Researcher: The target is a DUF3892 domain-containing protein from Methanothrix: MTTDLVIIAVNYNKIKKHIENVKGSGGLIFSRQEVVNLLKSGKKITTVQGAEVSIVNVHGIEYIRTDKNSIEEDNLGELPTF

The starting antibody Fv, numbered sequentially along each chain, is: VH: QVQLVQSGAEVKKPGSSVKVSCKASGGISSRTMISWVRQAPGQGLEWMGWILRKYGKRNYAQKFQGRVIITADESSNTAYMELNSLKSEDTAVYYCAKLTMVRTPSGYLVLDIDSIIWGQGTMVTVSS VL: DIVLTQTPLSLPVSLGDQASISCRSSQSLVDDDGDNQLHWYLQKPGQSPKLLIYKASNRASGVPDRFSGSGSGTDFTLKISRVEAEDLGVYFCSQFLYPNWETFGAGTKLELK

Structure prediction before any mutation:
């Protein structure tokens, strides 16, 4: 099974409760919106721990999460920050 | 024999735009990055930006943000770099370079710097 | 921004000499896999740059073994054990850390005395 993007680190804005950027396993940096666009195009994205990343829509706002909870924040689990 | 062939030299007036093409005989695939680098006469190399087809991702050097547009057309195996609002200091040779992503033993895709090939360069002269 | 500082900017040599070129980075070039993302190019007059050394110490395909690269972190060296006429030109170090942004050194001109 081939994963299109493996996220190894995040740049998280604790005040805004969202991820600004992620770092892929090859070192490429993606903005939050780029991750959302990849997911919408059908790309498979996981964290380095193997958790699948998905979009959760809460009140018309899209969040990226590795759990299925409808919480108004991004959350990709336990990842290093950069 | 894989080659990058760039469009011919151009002479432009200040305030105009230029669009340089870069045709890859080996093709442009989802794993292809096309990078653009320029060199003013007697000066060093200056990175402008790249496009990576797999993610539809473009990165530009801050100096060129808002003035440069990098695109690629897979059906014609051609990448383009457009530079707008030209000034005399934009006079340079413009190079394209091709890199390919490869899969590591652990299964991740990374850029293979050893795969790099360069186009022959395109002289763009900006003068009134 | 990552700044690469090359020294010397001009290196006059005689054929057969050993040559040594330094590249210093303003920040560590070690990536998350432990690789040094510092590369060396040669540009001969009127030609495109050609890759010589990648990831600090690996020779590119077709590069003679008289070229060697060393160093890690912030300090890197390119050595030519016996300079030949075909080695004359301008040498650039470059960084492509996390292949997001590329930076070049100012270049070192290797030229005959």
């Amino acid at each position: 099974m081939t994963t299109d993007l493996v996220i190894i680190a995040v740049n998280y804005n604790k005040i805004k409760k969202h991820i600004e950027n992620v770092k892929g396993s090859g070192g490429l940096i993606f903005s939050r919106q780029e991750v959302v666009n990849l997911l919408k195009s059908g790309k498979k994205i996981t964290t380095v721990q193997g958790a699948e990343v998905s979009i959760v829509n809460v009140h018309g706002i899209e969040y990226i999460r590795t759990d299925k909870n409808s919480i108004e924040e991004d959350n990709l689990g336990e990842l290093p920050t950069f | 024999q894989v080659q990058l062939v760039q469009s011919g030299a151009e002479v432009k007036k200040p305030g105009s735009s230029v669009k340089v093409s870069c045709k890859a005989s080996g093709g442009i695939s989802s794993r292809t990055m096309i990078s653009w680098v320029r060199q003013a006469p007697g000066q060093g190399l200056e990175w402008m930006g790249w496009i990576l087809r797999k993610y539809g991702k473009r990165n530009y050097a801050q100096k060129f943000q808002g003035r440069v547009i990098i695109t690629a057309d897979e059906s014609s195996n051609t990448a383009y770099m457009e530079l707008n609002s030209l000034k005399s200091e934009d006079t340079a040779v413009y190079y394209c370079a091709k890199l390919t992503m490869v899969r590591t033993p652990s299964g991740y895709l990374v850029l293979d710097i050893d795969s790099i090939i360069w186009g022959q360069g395109t002289m763009v002269t900006v003068s009134s | 921004d990552i700044v690469l500082t090359q020294t010397p900017l001009s290196l006059p040599v005689s054929l057969g000499d050993q040559a040594s070129i330094s590249c210093r980075s303003s920040q560590s070039l070690v990536d998350d896999d432990g690789d040094n993302q510092l590369h060396w190019y040669l540009q001969k007059p009127g030609q495109s740059p050609k890759l010589l050394i990648y990831k600090a110490s690996n020779r590119a395909s077709g590069v003679p073994d008289r070229f060697s690269g060393s160093g890690s972190g912030t300090d890197f060296t390119l050595k030519i054990s016996r300079v030949e006429a075909e080695d004359l030109g301008v040498y650039f170090c470059s960084q492509f850390l996390y292949p997001n942004w590329e930076t070049f050194g100012a270049g070192t001109k290797l030229e005959l005395k």

All structures and outcomes here come from computation, and none from experiment.

What happens with heavy Trp50Phe, heavy Lys57Trp and light Asn100Trp?

Modeller: Predicted binding is much weaker, with no reliable pose. In the starting design, heavy Trp50 rests on target Leu28. Heavy Lys57 forms a salt bridge with target Glu34 and hydrogen-bonds to the target's Ile29 backbone, while light Asn100 bonds to its backbone at Gly27 and Ile29. Bulky tryptophans probably cannot reproduce these polar links.

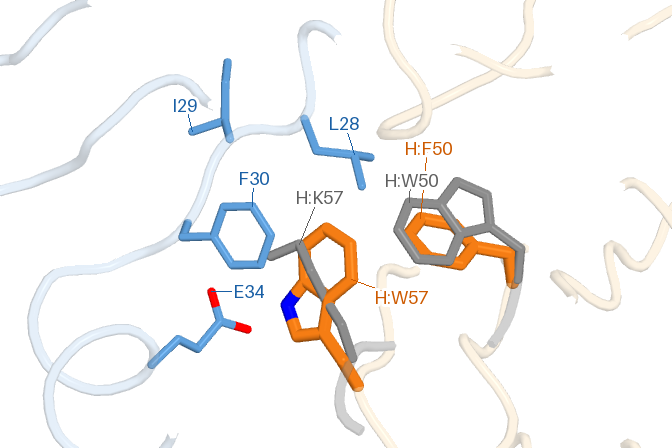
Heavy Lys57Trp and Trp50Phe are overlaid on the earlier pose near target Leu28, Ile29, Phe30 and Glu34, with old side chains gray, new ones orange and target residues blue. Throughout, dashed lines are the polar contacts of just the one model drawn; the text counts only contacts that most of the models share.

Researcher: How about heavy Lys57Tyr with light Tyr98Glu and Asn100Ile?

Modeller: That comes out far behind in the prediction, and its placement is uncertain. Tyrosine has no positive charge for target Glu34, and isoleucine has no polar group for the target backbone. Glutamate also puts a charge where light Tyr98 lies against target Gly27. Any of these could contribute.

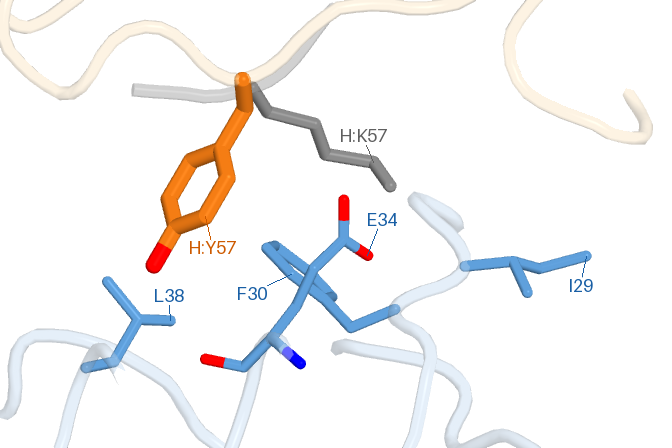
Heavy Lys57Tyr is overlaid on the earlier pose near target Ile29, Phe30, Glu34 and Leu38.

Researcher: And heavy Tyr108Gln with light Tyr98Leu and Trp101Leu?

Modeller: The combination is computed to be unfavorable, without a trustworthy pose. Heavy Tyr108 covers target Val6 and Ser25, light Tyr98 meets target Gly27, and light Trp101 meets target Ile29. The leucines stay hydrophobic but may cover that strand less well than flat rings do.

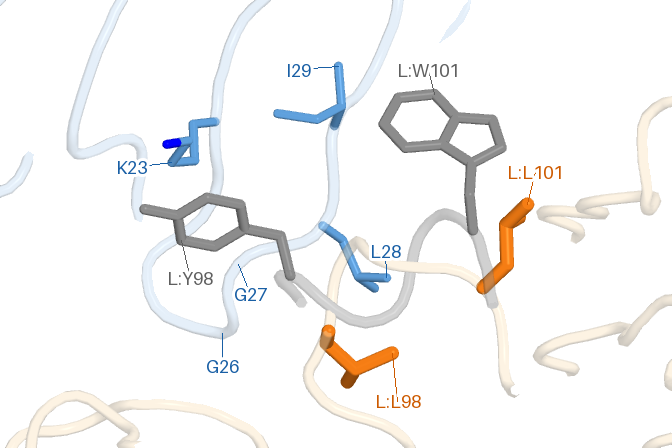
Light Tyr98Leu and Trp101Leu are shown near target Gly27, Leu28 and Ile29.

Researcher: What do heavy Tyr108Ser, heavy Val110Asn and light Asp32Ser do?

Modeller: They leave predicted binding far weaker and the docking unresolved. Light Asp32, in CDR-L1, touches target Ile8 and pairs with target Lys23, a salt bridge that neutral serine cannot make. The heavy replacements remove the ring over target Val6 and alter a residue that only grazes target Gly26, so the lost charge is just one suspect.

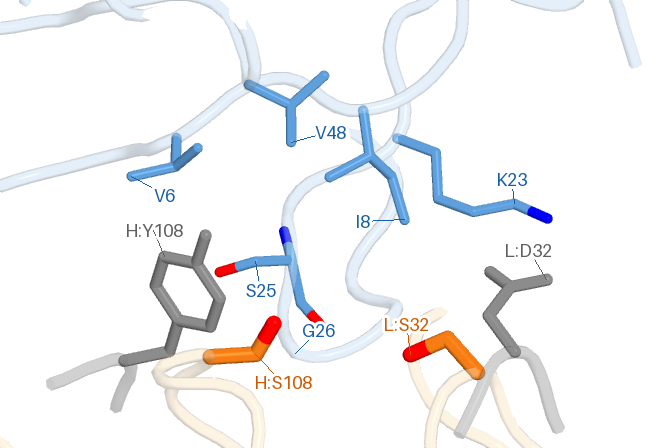
Light Asp32Ser and heavy Tyr108Ser are overlaid on the earlier pose near target Val6, Ile8, Lys23 and Ser25.

Researcher: What about heavy Tyr108Asp with light Pro99Arg?

Modeller: This pair comes out ahead in the prediction and becomes the incumbent. Heavy Asp108, in CDR-H3, hydrogen-bonds to target Ser25, where tyrosine only packed. Light Arg99, in CDR-L3, keeps proline's contact with target Leu28 and adds packing and a backbone-to-backbone hydrogen bond with target Gly27. Proline lacks a backbone NH, so replacing it may help the loop pair with that strand. Light Tyr98 also gains contact with target Ile29. Neither replacement can take the credit alone.

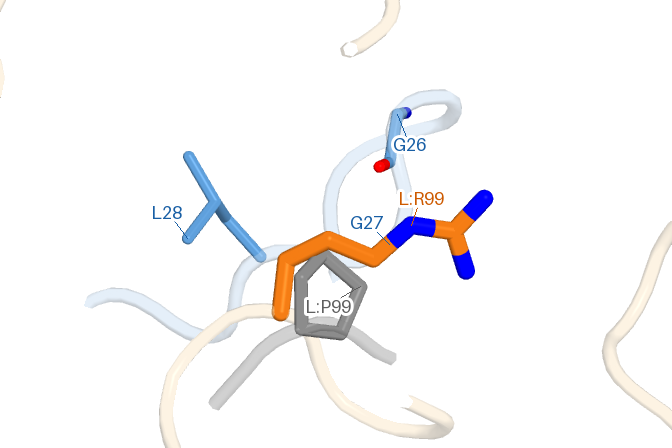
Light Pro99Arg is shown beside target Gly26, Gly27 and Leu28.

Researcher: From there, what follows heavy Tyr55Leu, heavy Lys57Arg and light Arg99Asn?

Modeller: Predicted binding is much weaker, and no dependable pose emerges. Heavy Tyr55, in CDR-H2, sits against target Leu28, Phe30 and Leu38 and bonds to the target's Asp4 backbone. Leucine offers neither its ring nor its hydroxyl. Arginine keeps the charge at heavy 57 but changes the shape, and the shorter asparagine at light 99 may cover less of target Gly27 and Leu28.

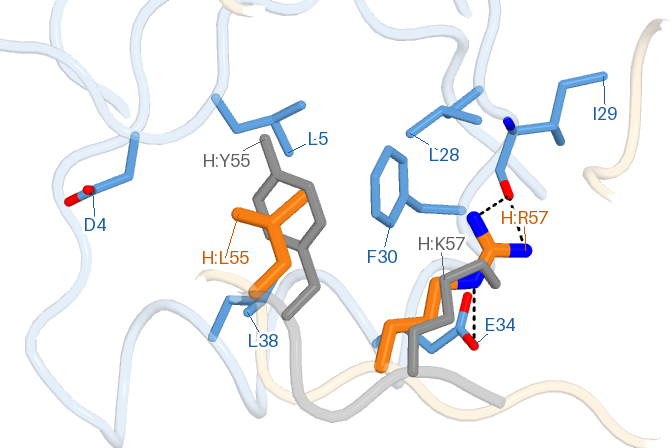
Heavy Tyr55Leu and Lys57Arg are shown near target Asp4, Leu28, Phe30, Glu34 and Leu38.

Researcher: How do light Asp33Ala, Arg99Ile and Asn100Thr fare?

Modeller: They fall far behind the incumbent in the prediction. Light Ile99 still touches target Leu28 but loses the packing and hydrogen bond with target Gly27. Light Thr100 merely brushes target Ile29, without asparagine's backbone bond, and light Ala33 gives up a faint contact with target Ser25. Heavy Lys57 gains contact with target Leu28, apparently too little to compensate. Isoleucine and threonine both branch close to the backbone, which may hinder the loop's fit.

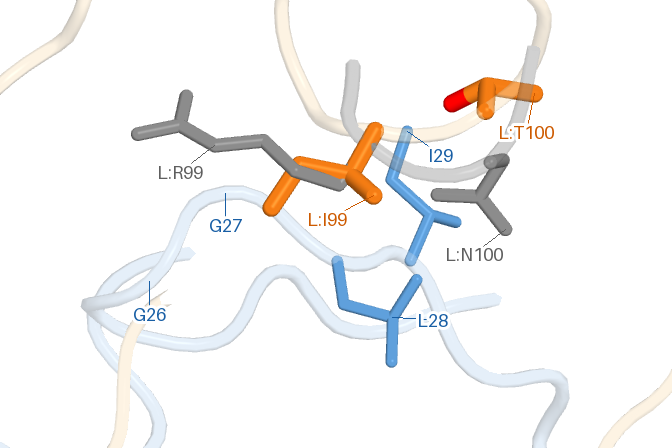
Light Arg99Ile and Asn100Thr are shown beside target Gly27, Leu28 and Ile29.

Researcher: What of heavy Tyr55Gln, heavy Val110Ser and light Asp33Ala?

Modeller: These are computed to be highly unfavorable, with the pose left in doubt. Heavy Val110 and light Asp33 hardly reach the target, which points suspicion toward heavy 55. Glutamine can hydrogen-bond, but is probably a poor partner for the hydrophobic patch of target Leu28, Phe30 and Leu38.

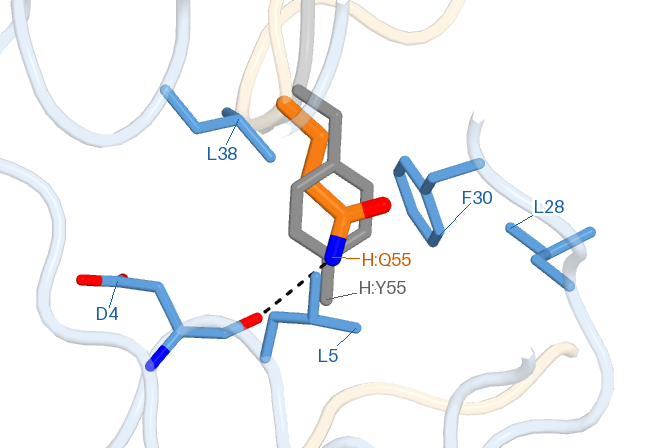
Heavy Tyr55Gln is shown near target Asp4, Leu28, Phe30 and Leu38.

Researcher: And heavy Lys57Arg, heavy Leu109Tyr and light Asn100Leu?

Modeller: Binding is predicted to be far weaker, with no settled pose. Leucine at light 100 resembles asparagine in size but lacks the amide for bonding to the target's Ile29 backbone. Heavy 109 grows bulkier where it skims target Gly26. Arginine could in principle still pair with target Glu34, and its own effect remains unclear.

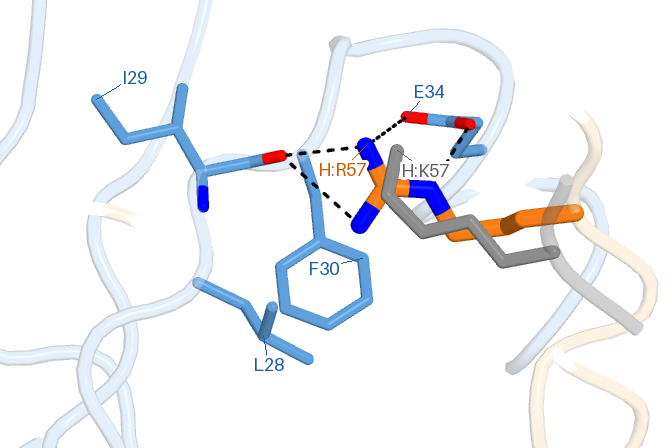
Heavy Lys57Arg is shown near target Leu28, Ile29, Phe30 and Glu34.

Researcher: What comes of heavy Arg103Ile, heavy Leu109Asp and light Leu97Gln?

Modeller: The prediction puts them far behind. Heavy Arg103 hydrogen-bonds to target Thr2 and the target's Thr3 backbone, whereas isoleucine makes no lasting contact. Heavy Asp109 only grazes target Ser25 and Gly26, and light Gln97 loses a marginal contact with target Gly27. Elsewhere, heavy Lys54 loses its salt bridge to target Asp4, heavy Tyr55 its bond to that residue's backbone, and light Asp32 its packing on target Ile8. This suggests a wider loosening of the interface.

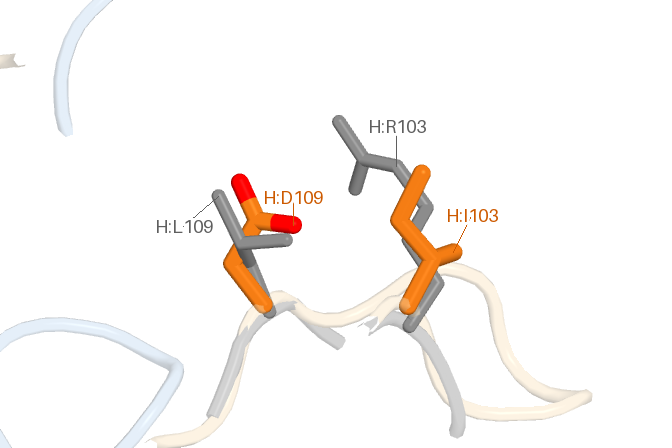
Heavy Arg103Ile and Leu109Asp are shown with the old binder overlaid on the new pose and no target residue near enough to draw.

Researcher: How about heavy Trp50Tyr, Tyr55Val and Asp108Thr?

Modeller: That set is computed to be strongly unfavorable and cannot be placed reliably. Heavy Trp50 and Tyr55 both lie on target Leu28, so shrinking them together plausibly leaves the hydrophobic patch poorly covered. Threonine may also fail to reproduce the bond from heavy Asp108 to target Ser25.

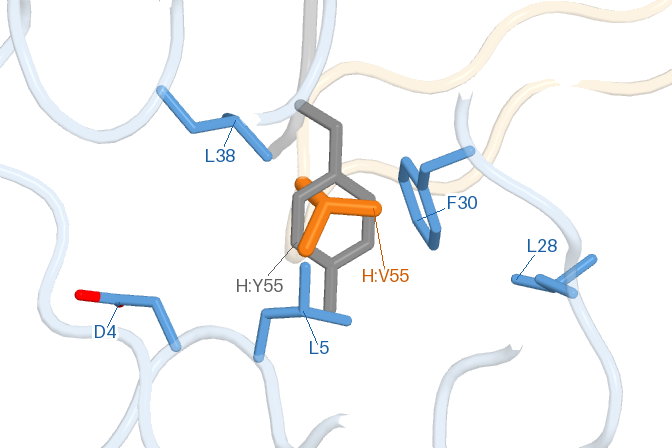
Heavy Tyr55Val is shown near target Asp4, Leu28, Phe30 and Leu38.

Researcher: What happens with heavy Arg103Lys, light Asp32Gly and light Leu97Phe?

Modeller: Predicted binding is much weaker, without a credible pose. Lysine keeps the charge but lacks arginine's broad hydrogen-bonding head for target Thr2 and Thr3. Glycine removes the partner of target Lys23, and phenylalanine adds bulk near target Gly27. Their effects cannot be separated.

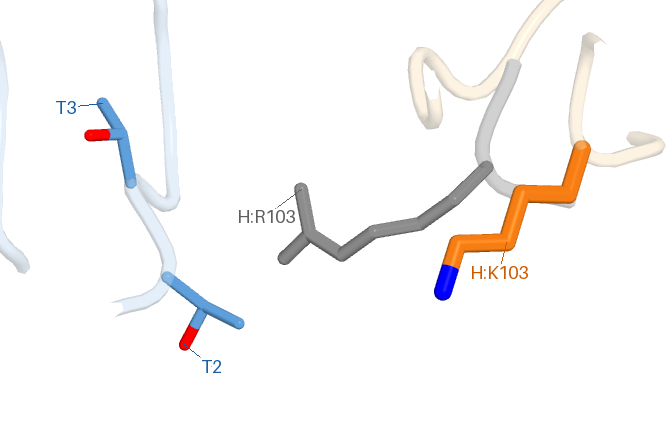
Heavy Arg103Lys is shown beside target Thr2 and Thr3.

Researcher: And heavy Lys54Phe, Tyr55Phe and Met101Leu?

Modeller: They are computed to be favorable, making a new incumbent. Heavy Phe54 gives up the salt bridge but still lies against target Asp4 and now reaches target Lys43, whose charge may have suited lysine poorly. Heavy Phe55 loses the bond to the target's Asp4 backbone yet keeps its packing on target Leu28, Phe30 and Leu38. Since leucine, glutamine and valine there all belong to designs that fall behind, the ring seems more important than the hydroxyl. Heavy 101 has no stable target contact before or after.

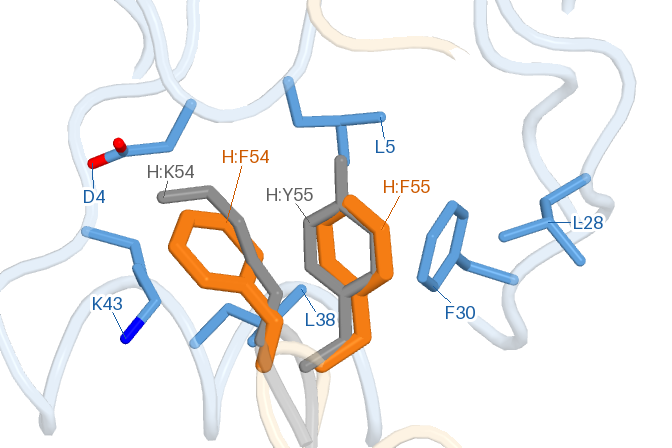
Heavy Tyr55Phe and Lys54Phe are shown near target Asp4, Leu28, Phe30, Leu38 and Lys43.

Researcher: What do heavy Ser29Phe, Thr100Asp and Ser106Gly do?

Modeller: Predicted binding is about the same, so the incumbent stays. None of these CDR-H1 and CDR-H3 positions holds a contact with the target in either form, which may be why such different side chains are tolerated.

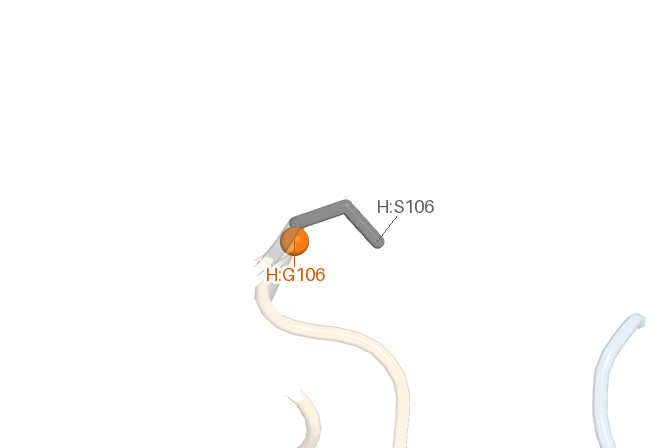
Heavy Ser106Gly is shown with no target residue near enough to draw.

Researcher: What about heavy Thr32Gln, heavy Phe55Tyr and light Asp33Asn?

Modeller: Predicted binding is stronger, and all three carry forward. Heavy Tyr55 regains the hydrogen bond to the target's Asp4 backbone while keeping the ring's packing. That is the most visible explanation, though this round does not isolate it. Heavy 32 still makes no persistent target contact, and light 33 still just brushes target Ser25.

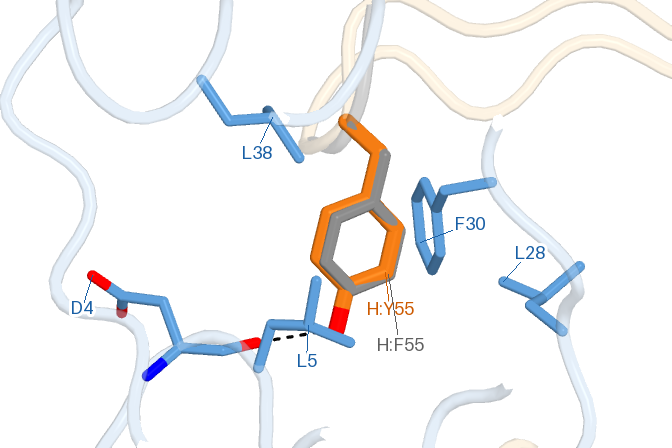
Heavy Phe55Tyr is shown near target Asp4, Leu28, Phe30 and Leu38.

Researcher: And heavy Leu52Gly, heavy Gly107Pro and light Asp32Ser?

Modeller: They come out far behind in the prediction, with no convincing pose. Serine again removes the charge facing target Lys23. Heavy Leu52 and Gly107 only graze target Leu28 and Thr3, respectively, but glycine adds flexibility and proline restricts it, so either could reshape its loop.

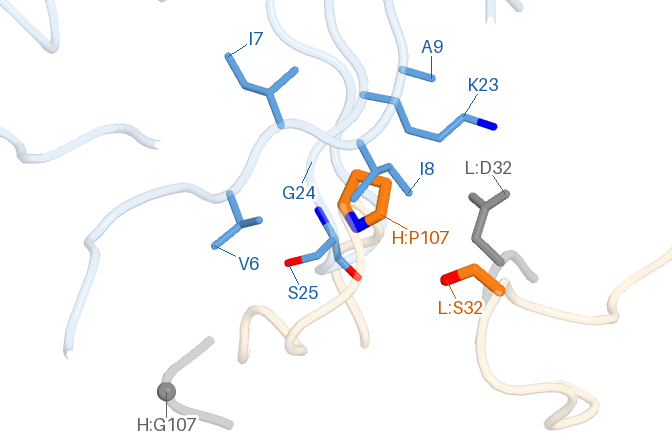
Light Asp32Ser and heavy Gly107Pro are overlaid on the earlier pose near target Val6, Ile8, Lys23 and Ser25.

Researcher: Which design is best overall?

Modeller: The incumbent from round 15, which has a confidently modelled interface and comes out far ahead of the start in the prediction. It carries heavy Thr32Gln, Lys54Phe, Met101Leu and Tyr108Asp, plus light Asp33Asn and Pro99Arg: VH: QVQLVQSGAEVKKPGSSVKVSCKASGGISSRQMISWVRQAPGQGLEWMGWILRFYGKRNYAQKFQGRVIITADESSNTAYMELNSLKSEDTAVYYCAKLTLVRTPSGDLVLDIDSIIWGQGTMVTVSS VL: DIVLTQTPLSLPVSLGDQASISCRSSQSLVDDNGDNQLHWYLQKPGQSPKLLIYKASNRASGVPDRFSGSGSGTDFTLKISRVEAEDLGVYFCSQFLYRNWETFGAGTKLELK

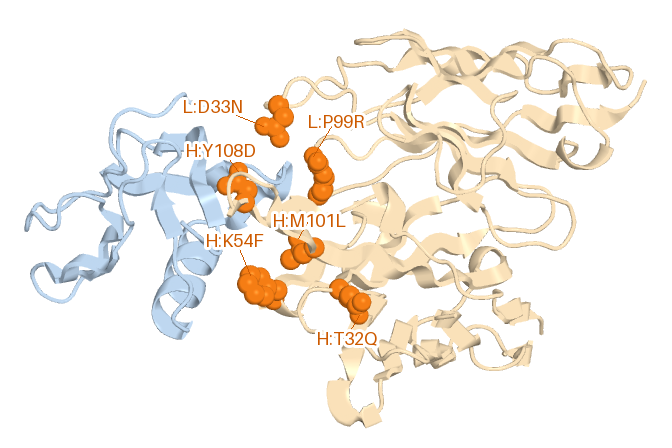
The final complex is shown with the target pale blue, the binder pale orange and side chains that differ from the start as orange spheres.

Researcher: What does this target want from a binder?

Modeller: The predictions favor aromatic cover for target Leu28, Phe30 and Leu38, supplied by heavy Trp50 and Tyr55, with heavy Phe54 alongside on target Asp4 and Lys43. They favor light Arg99 and Asn100 hydrogen-bonding to the backbone of the target's Gly27 to Ile29 strand, flanked by the rings of light Tyr98 and Trp101. Around that core, heavy Lys57 and light Asp32 supply opposite charges for target Glu34 and Lys23, heavy Arg103 bonds to the target's Thr3 backbone, and heavy Asp108 bonds to target Ser25.

They disfavor designs that lose the ring at heavy 55, neutralize heavy 57 or light 32, or replace light Asn100 or heavy Arg103. Because every replacement comes with others, these are patterns across combinations, and no single position's contribution is established.